# Reshaping a Nanobody Interface on an AIG2-Like Domain Protein

The target is a gamma-glutamylcyclotransferase AIG2-like domain-containing protein from Chloroflexota, and the binder is a nanobody, a single antibody domain of 118 residues. All the structures and binding effects described here are computed predictions; none has been measured.

Target sequence: MADQLPVFIYGTLLRGEPYHDRLAAVAAEIQDAVMPGAVLHNLGPFPMLRPGTGRVVGELVWLHSEVDEMALAELDTIEGVRRALYHRERRPVLLTGCGPLLEAWVYVGSEAIAEQYPVIPNGDWRQR

Starting nanobody sequence: QVQLQESGGGLVQAGGSLRLSCAASGTIANFDMVGWYRQAPGKERELVAGIFSNGRLAYADSVKSRFTISRDNAKNTVYLQMNSLKPEDTAVYYCAALKLTPDPIFYWGQGTQVTVSS

Backbone model:
Amino acid sequence: MADQLPVFIYGTLLRGEPYHDRLAAVAAEIQDAVMPGAVLHNLGPFPMLRPGTGRVVGELVWLHSEVDEMALAELDTIEGVRRALYHRERRPVLLTGCGPLLEAWVYVGSEAIAEQYPVIPNGDWRQR
Amino acid sequence: QVQLQESGGGLVQAGGSLRLSCAASGTIANFDMVGWYRQAPGKERELVAGIFSNGRLAYADSVKSRFTISRDNAKNTVYLQMNSLKPEDTAVYYCAALKLTPDPIFYWGQGTQVTVSS
Repeated sequence: MADQLPVFIYGTLLRGEPYHDRLAAVAAEIQDAVMPGAVLHNLGPFPMLRPGTGRVVGELVWLHSEVDEMALAELDTIEGVRRALYHRERRPVLLTGCGPLLEAWVYVGSEAIAEQYPVIPNGDWRQR
Repeated sequence: QVQLQESGGGLVQAGGSLRLSCAASGTIANFDMVGWYRQAPGKERELVAGIFSNGRLAYADSVKSRFTISRDNAKNTVYLQMNSLKPEDTAVYYCAALKLTPDPIFYWGQGTQVTVSS
């Protein structure tokens, strides 16, 4: 395991989703995870995560240690067209099953924009 | 494709007011949001105010009660009335139109400078 923080993903980068292949090239490990204290809004083509009273189902991604800064910068670049939509934060996440609490990077959406769109009740983009 | 052109920026003393205008070359009703972003030196571009396709308005917390967004569909124009201006409002203000696709598309104006002197 790299010593760098993993990235929590919850949308179009998830396994089985359209943009996953961009992530797969830089991911050393992917595990199912849940972010507590968060809600997921459905903007249509993609979701936005916000702090809230629910939970969000997603995945933790550990980046290859040799490329972790470059890979994180590349993820920020992929989200760069969405820089006006998201900010990157550190937040706690629970691995599904054994449940250790980990700090992870996550892209958090604009409150003003997200509030205009419905919440996904189960917090799970793939079950929306 | 749409072209957006801002006007109305300038230098104003703290406590003053400015009205920004954004003229669009195409109908702005086709977009999921039209509105205003701003970028101060050394900072990231941030949403100031938006009008969504369902007619709802959104404001950044830092400008609520001081700024008012509106649109004039006959003129295909979006306005930002900025009252009680503070030095921290100093930034380049960009008109923006957002189309929510799987890879979201922003159309940006060239920006207009707003400088609030103390």

Residues are numbered sequentially along each chain as shown, not by an antibody numbering scheme.

## The site and the starting interface

The target's surface here is mostly nonpolar, with charge at its edges. Leu43, Pro45, Phe46 and Tyr117 offer a greasy, partly aromatic patch. Thr12, Pro18 and Tyr19 lie in a neighboring region, Arg82 and Arg83 bring positive charge, and the helical stretch around Ala112 and Ile113 is flanked by the acidic Glu111 and Glu115.

The nanobody meets this surface with its CDR loops and part of its framework. In CDR3, Leu100 rests against the target's Leu43, Phe46 and Tyr117, Pro102 sits on Pro45, Pro104 contacts Phe46 and Leu85, and Phe106 covers Ala84 and Leu85. In CDR2, Phe52 reaches Ile113, Gln116 and Tyr117, while Arg56 and Ala58 touch Gln116 and Ala112. Met33 in CDR1 and the framework residue Leu47 both lie against Ile113, and the framework residues Tyr37 and Trp108 contact Ala84. One feature looks awkward: the binder's Asp61 sits close to the target's Glu111, which has the same charge.

Each variant below is built on the template, meaning the best design so far, and is compared with it.

## P102L

This edit replaces a CDR3 proline with leucine. Pro102 lies against the target's Pro45, and its backbone hydrogen-bonds to Arg82.

The variant is a better predicted binder than the template, so Leu102 is carried forward. In the model, the new side chain contacts Thr12, Pro18 and Tyr19 in place of the old partners. A likely reason is that leucine's larger nonpolar side chain finds more surface to cover, which would outweigh the lost hydrogen bond.

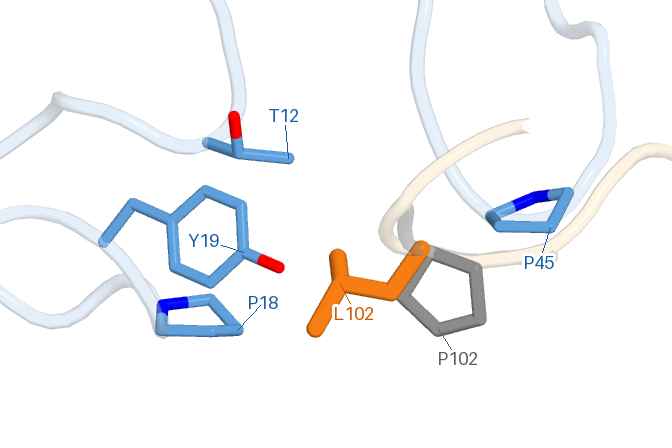
P102L in close-up, with the old side chain gray, the new one orange, and the target's Thr12, Pro18, Tyr19 and Pro45 blue. Dashes in these pictures mark polar contacts in a single prediction; some don't hold up in repeat predictions, and the text doesn't count them.

## L100V/D103Y

Two CDR3 positions change together. Leu100 contacts the target's Leu43, Phe46 and Tyr117, and Asp103 lies against Tyr19. Valine shortens the first side chain, while tyrosine makes the second large and aromatic.

Predicted affinity is much lower, and the template stands. The model does not place this variant reliably, so there are no new contacts to interpret, and the pair cannot be separated into a harmful edit and a harmless one.

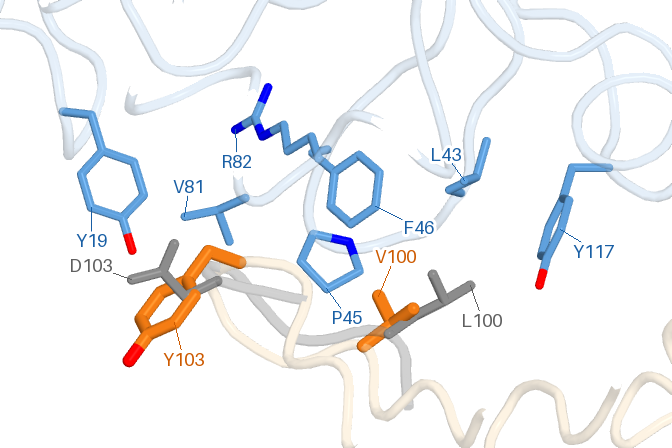
L100V/D103Y in close-up, with the target's Tyr19, Leu43, Pro45, Phe46, Val81, Arg82 and Tyr117.

## L57A/L100I

Here a CDR2 edit joins a CDR3 edit. Leu57 makes only slight contact with the target's Gln116, whereas Leu100 is well placed on Leu43, Phe46 and Tyr117. Alanine trims the first side chain; isoleucine keeps the second nonpolar and the same size, but branches it nearer the backbone.

The pair is expected to enhance affinity, and both edits enter the template. Ile100 keeps its predecessor's three partners and adds Pro45, while Ala57 still only grazes Gln116. Elsewhere, the side chain of Tyr37 gains a hydrogen bond to the backbone of the target's Ala84. The added contact at position 100 may contribute, but the two edits were not tried separately.

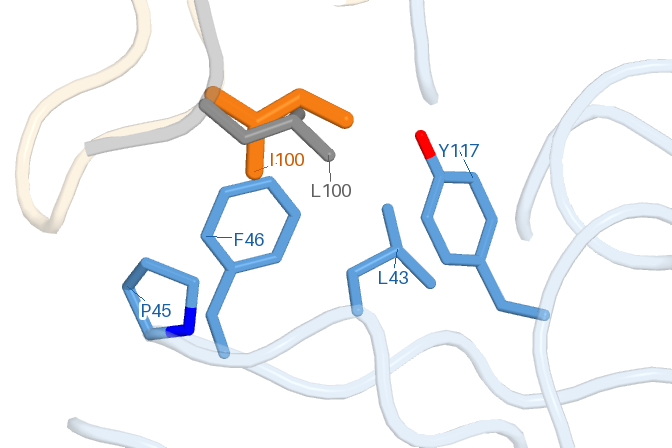
The L100I edit in close-up, with the target's Leu43, Pro45, Phe46 and Tyr117.

## T101F

Thr101 sits between two CDR3 residues that contact the target, yet itself has only marginal contact with Pro45 and Phe46. The edit puts a large aromatic ring there.

This is a far poorer predicted binder, and threonine stays. No dependable pose emerges for the variant. With a single edit, the loss does belong to this substitution, and a plausible reading is that phenylalanine is too bulky for the position.

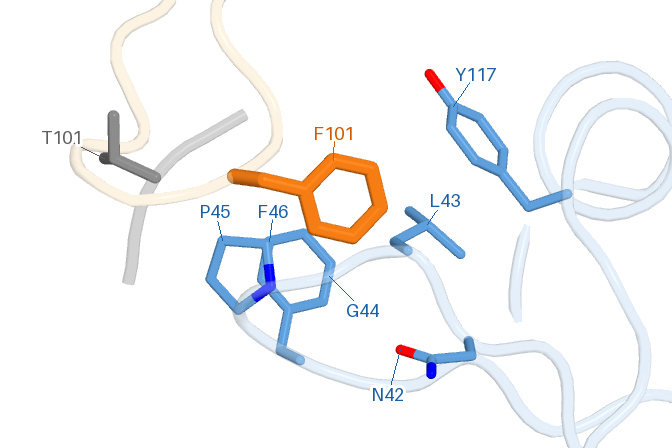
T101F laid onto the earlier design's pose, with the target's Asn42, Leu43, Gly44, Pro45, Phe46 and Tyr117.

## I100M/L102D

Both edits fall on CDR3 residues with substantial contacts. Ile100 touches the target's Leu43, Pro45, Phe46 and Tyr117; Leu102 touches Thr12, Pro18 and Tyr19. Methionine is nonpolar but longer and more flexible, while aspartate is short and negatively charged.

Predicted binding is sharply reduced, so neither edit is kept. Met100 loses Pro45 but holds the other three partners. Asp102 loses its side-chain packing and is left with a backbone hydrogen bond to Tyr19, and Asp103 gains one to the same residue. Swapping a nonpolar side chain for a charged one probably costs more than these bonds return, although Met100 may share the blame.

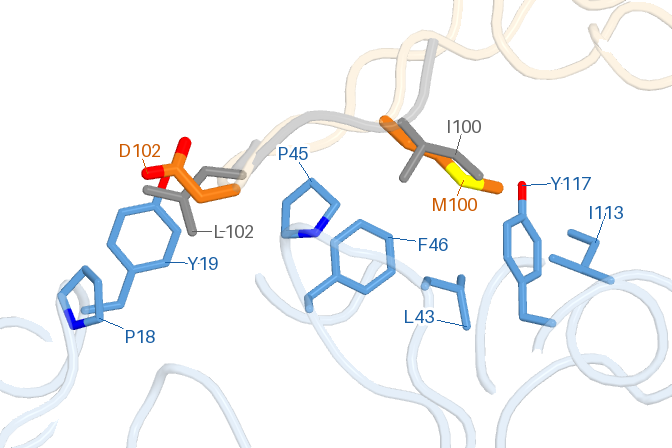
I100M/L102D in close-up, with the target's Pro18, Tyr19, Leu43, Pro45, Phe46, Ile113 and Tyr117.

## L98R/D103R

Two long, positively charged side chains enter CDR3. Leu98 and Asp103 both sit at the margin of the interface, with slight contact to the target's Leu85 and Tyr19 respectively.

The double edit is predicted to bind much more weakly than the template, which remains in place. The model gives no trustworthy placement for either arginine. The target already carries Arg82 and Arg83 in this area, so repulsion between like charges is one possible cause, but the pose cannot confirm it.

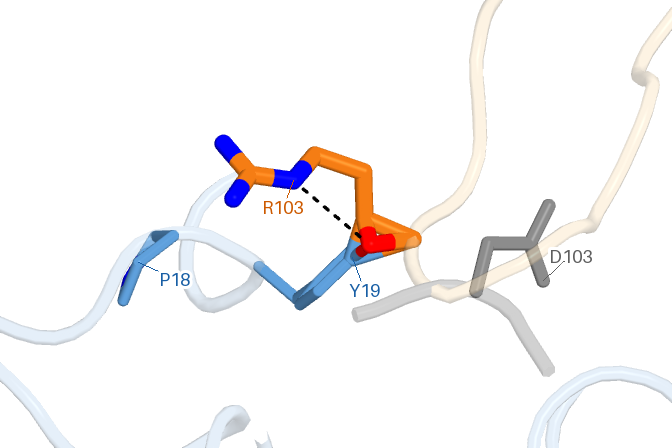
The D103R edit in close-up, with the target's Pro18 and Tyr19.

## I100V/L102V

This variant shortens two nonpolar CDR3 side chains without adding polarity. Ile100 covers the target's Leu43, Pro45, Phe46 and Tyr117, and Leu102 covers Thr12, Pro18 and Tyr19.

Affinity is expected to fall steeply, and the template is unchanged. Val100 retains only Pro45 and Phe46. Val102 keeps Tyr19, picks up Pro45, and makes a backbone hydrogen bond to Arg82, but gives up Thr12 and Pro18. Phe52 also loses Tyr117, while Leu98 gains Leu85. The smaller side chains probably leave part of the surface uncovered; how the loss divides between them is unknown.

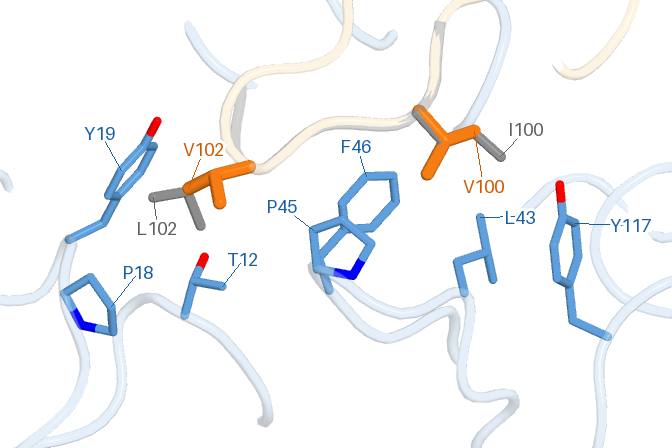
I100V/L102V in close-up, with the target's Thr12, Pro18, Tyr19, Leu43, Pro45, Phe46 and Tyr117.

## D32E

Asp32, in CDR1, has slight contact with the target's Tyr117. Glutamate keeps the negative charge and lengthens the side chain.

The variant is a poorer predicted binder, so aspartate remains. Glu32 touches Tyr117 as lightly as before, but there are changes elsewhere: Phe52 loses Tyr117 and Leu102 loses Thr12, while Leu98 gains Leu85. As the charge is the same, the extra length may be what disturbs the neighboring contacts.

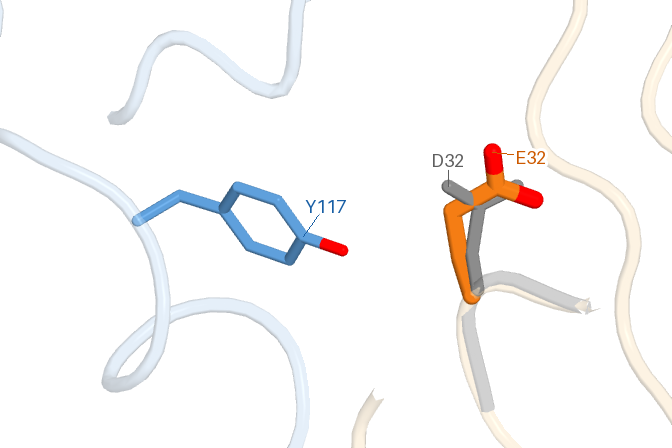
D32E in close-up, with the target's Tyr117.

## L102Q

This single edit tests a polar, uncharged side chain at position 102, where leucine contacts the target's Thr12, Pro18 and Tyr19.

Predicted affinity is lower, and leucine is retained. Gln102 still reaches Pro18 and Tyr19 and its backbone hydrogen-bonds to Arg82, but the Thr12 contact is gone. The likely cost is placing a polar group where a nonpolar one covered the surface.

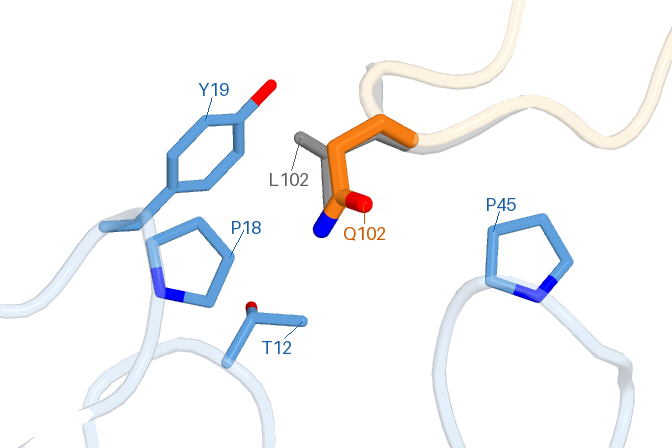
L102Q in close-up, with the target's Thr12, Pro18, Tyr19 and Pro45.

## T101D

Position 101 comes up again, this time with a small, negatively charged replacement. Thr101 has only marginal contact with the target's Pro45 and Phe46.

Predicted binding is reduced, and the template keeps its threonine. Asp101 makes the same faint contacts, while Phe52, some distance away in sequence, loses Tyr117. A charge beside nonpolar Pro45 and Phe46 is probably unfavorable.

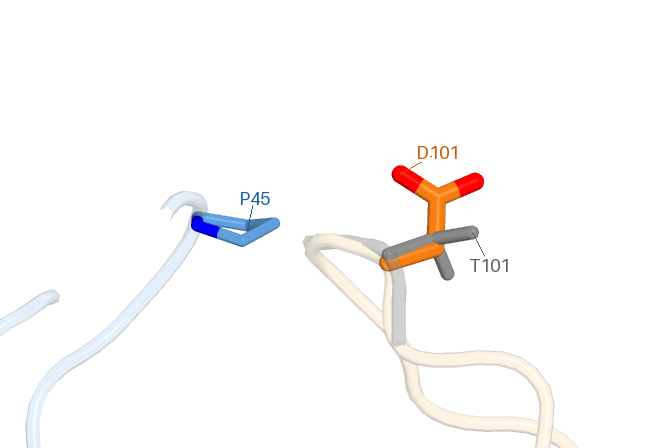
T101D in close-up, with the target's Pro45.

## A58S/D103P

One edit falls in CDR2 and one in CDR3. Ala58 lies against the target's Ala112, and Asp103 has slight contact with Tyr19. Serine adds a small hydroxyl group; proline removes a charge and stiffens the loop.

The variant is predicted to bind better than the template, and both edits are carried forward. Ser58 stays against Ala112 while its side chain hydrogen-bonds to that residue's backbone and to Glu115 and Gln116. Pro103 touches Tyr19 no more than aspartate did, and Leu47 gains contact with Ala112. The new hydrogen bonds offer a reasonable explanation, though a contribution from proline cannot be excluded.

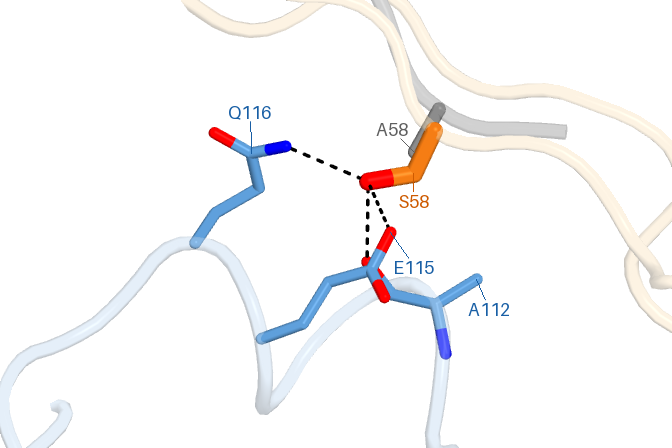
The A58S edit in close-up, with the target's Ala112, Glu115 and Gln116.

## I100Y

This edit puts a large aromatic side chain with a hydroxyl group at position 100, where isoleucine contacts the target's Leu43, Pro45, Phe46 and Tyr117.

It proves a far poorer predicted binder, and isoleucine stays. Yet Tyr100 keeps all four partners and adds a hydrogen bond to Tyr117. The listed contacts therefore do not explain the result; the size of the new side chain may carry a cost that they do not show.

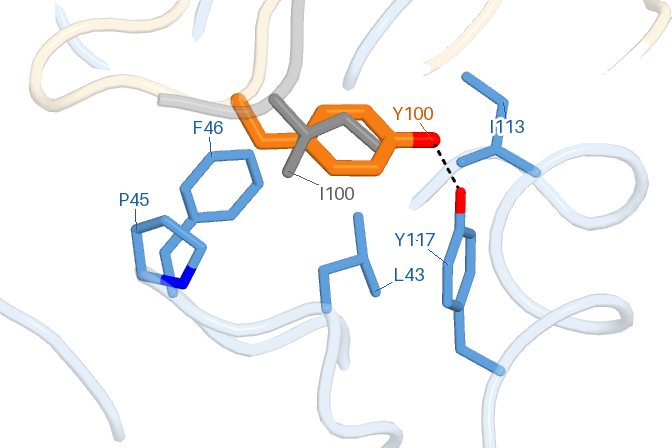
I100Y in close-up, with the target's Leu43, Pro45, Phe46, Ile113 and Tyr117.

## P103Q/F106V

Both edits are in CDR3. Pro103 has slight contact with the target's Tyr19, and Phe106 lies against Arg83 and Leu85. Glutamine is polar and flexible; valine is much smaller than phenylalanine and not aromatic.

The pair is expected to reduce affinity, so the template does not change. Gln103 gains both packing and a hydrogen bond with Tyr19, but Val106 has no lasting contact with the target. Leu102 also loses Thr12, while Ser58 gains Glu115 and Leu98 gains Leu85. The lost aromatic surface at position 106 is the likelier cost, though the edits are not separated.

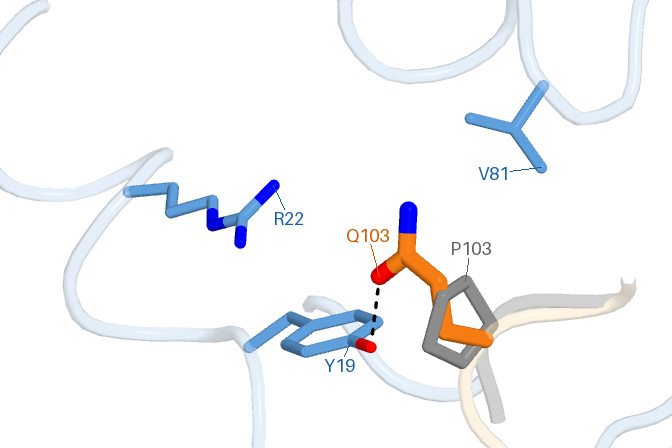
The P103Q edit in close-up, with the target's Tyr19, Arg22 and Val81.

## Y59G/P103I

Tyr59, in CDR2, has no steady contact with the target, and Pro103 only brushes Tyr19. Glycine removes the first side chain altogether, and isoleucine gives the second a branched nonpolar one.

Predicted affinity drops heavily, and both original residues stay. The variant's pose is too uncertain to interpret. Since Tyr59 makes no steady contact, its loss may matter through the shape of the binder itself, but Ile103 could equally be responsible.

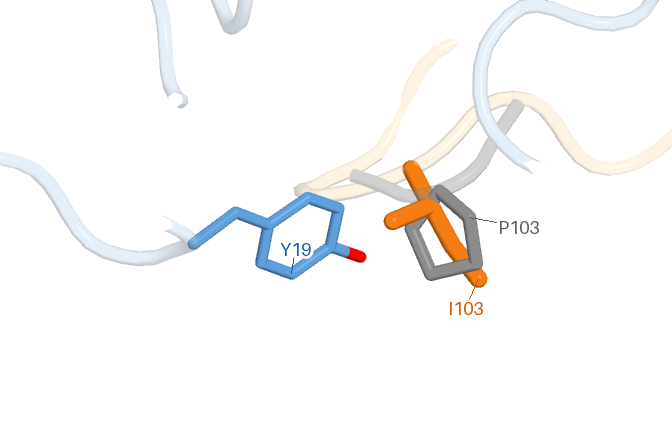
The P103I edit laid onto the earlier design's pose, with the target's Tyr19.

## S58A/L102E

This variant returns position 58 to alanine and puts a negative charge at position 102. Ser58 hydrogen-bonds to the target's Ala112 backbone, Glu115 and Gln116; Leu102 now contacts Thr12, Pro18, Tyr19 and Phe46.

The outcome is a poorer predicted binder, and the template holds. Ala58 keeps only its packing on Ala112. Glu102 forms a salt bridge with Arg82 but retains just Tyr19 from leucine's contacts. Pro104 gains Arg82, while Leu47 loses Ala112 and Phe52 loses Tyr117. The salt bridge evidently does not make up for the combined losses in the prediction, whichever edit weighs more.

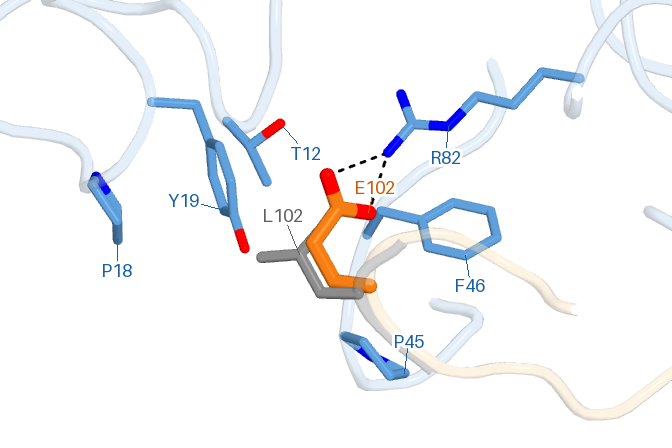
The L102E edit in close-up, with the target's Thr12, Pro18, Tyr19, Pro45, Phe46 and Arg82.

## A57Y/T101N

Two lightly engaged residues change here. Ala57 grazes the target's Gln116, and Thr101 grazes Pro45 and Phe46. Tyrosine is far larger than alanine, and asparagine is more polar than threonine.

Predicted binding is reduced, so neither edit is adopted. Both new residues touch their old partners just as faintly. The visible losses are elsewhere: Leu47 loses Ala112, Phe52 loses Tyr117, and Ser58 loses its hydrogen bond to the Ala112 backbone. Tyrosine's bulk could be disturbing its CDR2 neighbors, but asparagine's part is unknown.

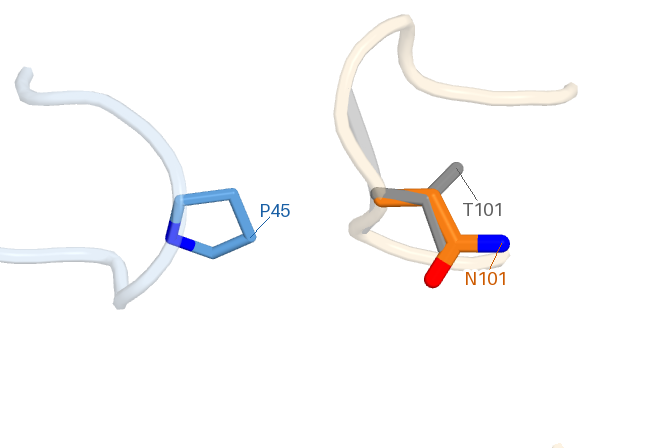
The T101N edit in close-up, with the target's Pro45.

## I100L/P103D

Leucine and aspartate, the residues of the starting design, return to positions 100 and 103. Ile100 contacts the target's Leu43, Pro45, Phe46 and Tyr117, and Pro103 has slight contact with Tyr19.

The variant is predicted to bind less well than the template, which is kept. Leu100 loses Pro45 but holds its other partners, and Asp103 forms a salt bridge with Arg83. That added charge pairing is not enough to bring a predicted gain, and the result does not show which reversal costs more.

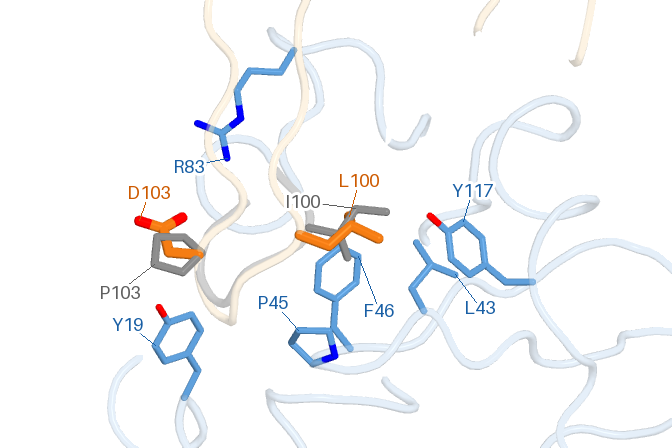
I100L/P103D in close-up, with the target's Tyr19, Leu43, Pro45, Phe46, Arg83 and Tyr117.

## F52L/L102E

A CDR2 aromatic becomes a smaller nonpolar residue, while glutamate again replaces Leu102. Phe52 contacts the target's Ile113, Gln116 and Tyr117; Leu102 contacts Thr12, Pro18, Tyr19 and Phe46.

Predicted affinity is far lower, and the template is retained. Leu52 keeps only Gln116 and Glu102 only Tyr19, this time without a salt bridge. Ser58 also loses its hydrogen bond to Gln116. Less nonpolar coverage at both positions is the probable cause, in proportions that remain unknown.

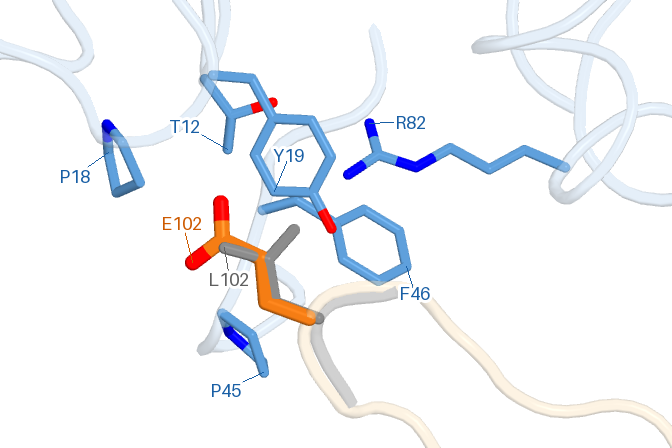
The L102E edit in close-up, with the target's Thr12, Pro18, Tyr19, Pro45, Phe46 and Arg82.

## The best design

The overall best is the template that emerged from A58S/D103P. It differs from the starting nanobody by five edits, L57A/A58S/L100I/P102L/D103P, and is predicted to bind far better, with a confidently modelled interface.

Final nanobody sequence: QVQLQESGGGLVQAGGSLRLSCAASGTIANFDMVGWYRQAPGKERELVAGIFSNGRASYADSVKSRFTISRDNAKNTVYLQMNSLKPEDTAVYYCAALKITLPPIFYWGQGTQVTVSS

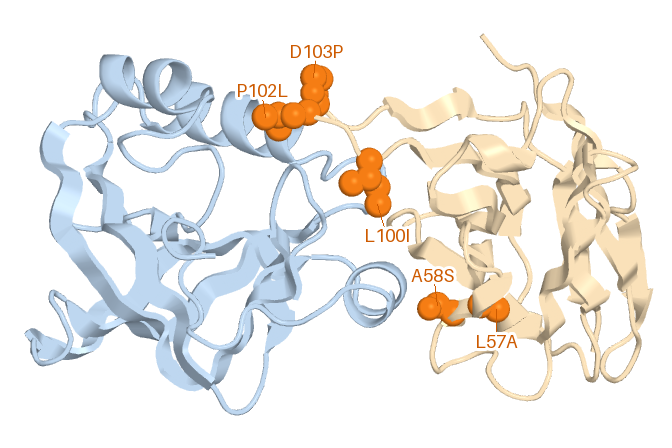
The whole final complex, with the target pale blue, the binder pale orange, and the side chains that differ from the start shown as orange spheres.

## What this target wants from a binder

The predictions favor a CDR3 that covers the target's nonpolar surface with side chains of the right size. At position 100, isoleucine is the best choice seen, meeting Leu43, Pro45, Phe46 and Tyr117. Tyrosine alone is strongly disfavored there despite similar contacts; valine, methionine and leucine also appear in losing variants, but always with another edit. At position 102, leucine suits Thr12, Pro18 and Tyr19. Replacing it with glutamine alone lowers predicted affinity, and variants with aspartate, glutamate or valine there also lose, even when glutamate pairs with Arg82.

Position 101 favors threonine: phenylalanine and aspartate each reduce predicted binding by themselves, so slight contact does not mean freedom to change. Position 103 favors proline more tentatively, since every edit there came with a partner.

In CDR2, a small hydrogen-bonding residue at position 58 fits the Ala112, Glu115 and Gln116 region, and a small residue at 57 appears suitable. Phe52 and, in CDR3, Phe106 seem to be worth keeping as broad aromatic surfaces. These four preferences rest on paired edits. In CDR1, Asp32 is better left alone, as even the modest change to glutamate is unfavorable.

Met33, Leu47, Pro104 and Trp108 also carry contacts but were never varied, so their best side chains remain open. So does Asp61, whose closeness to Glu111 suggests avoiding further negative charge nearby. Above all, the predictions advise against trading well-fitted nonpolar contact for a single new charge pair or hydrogen bond.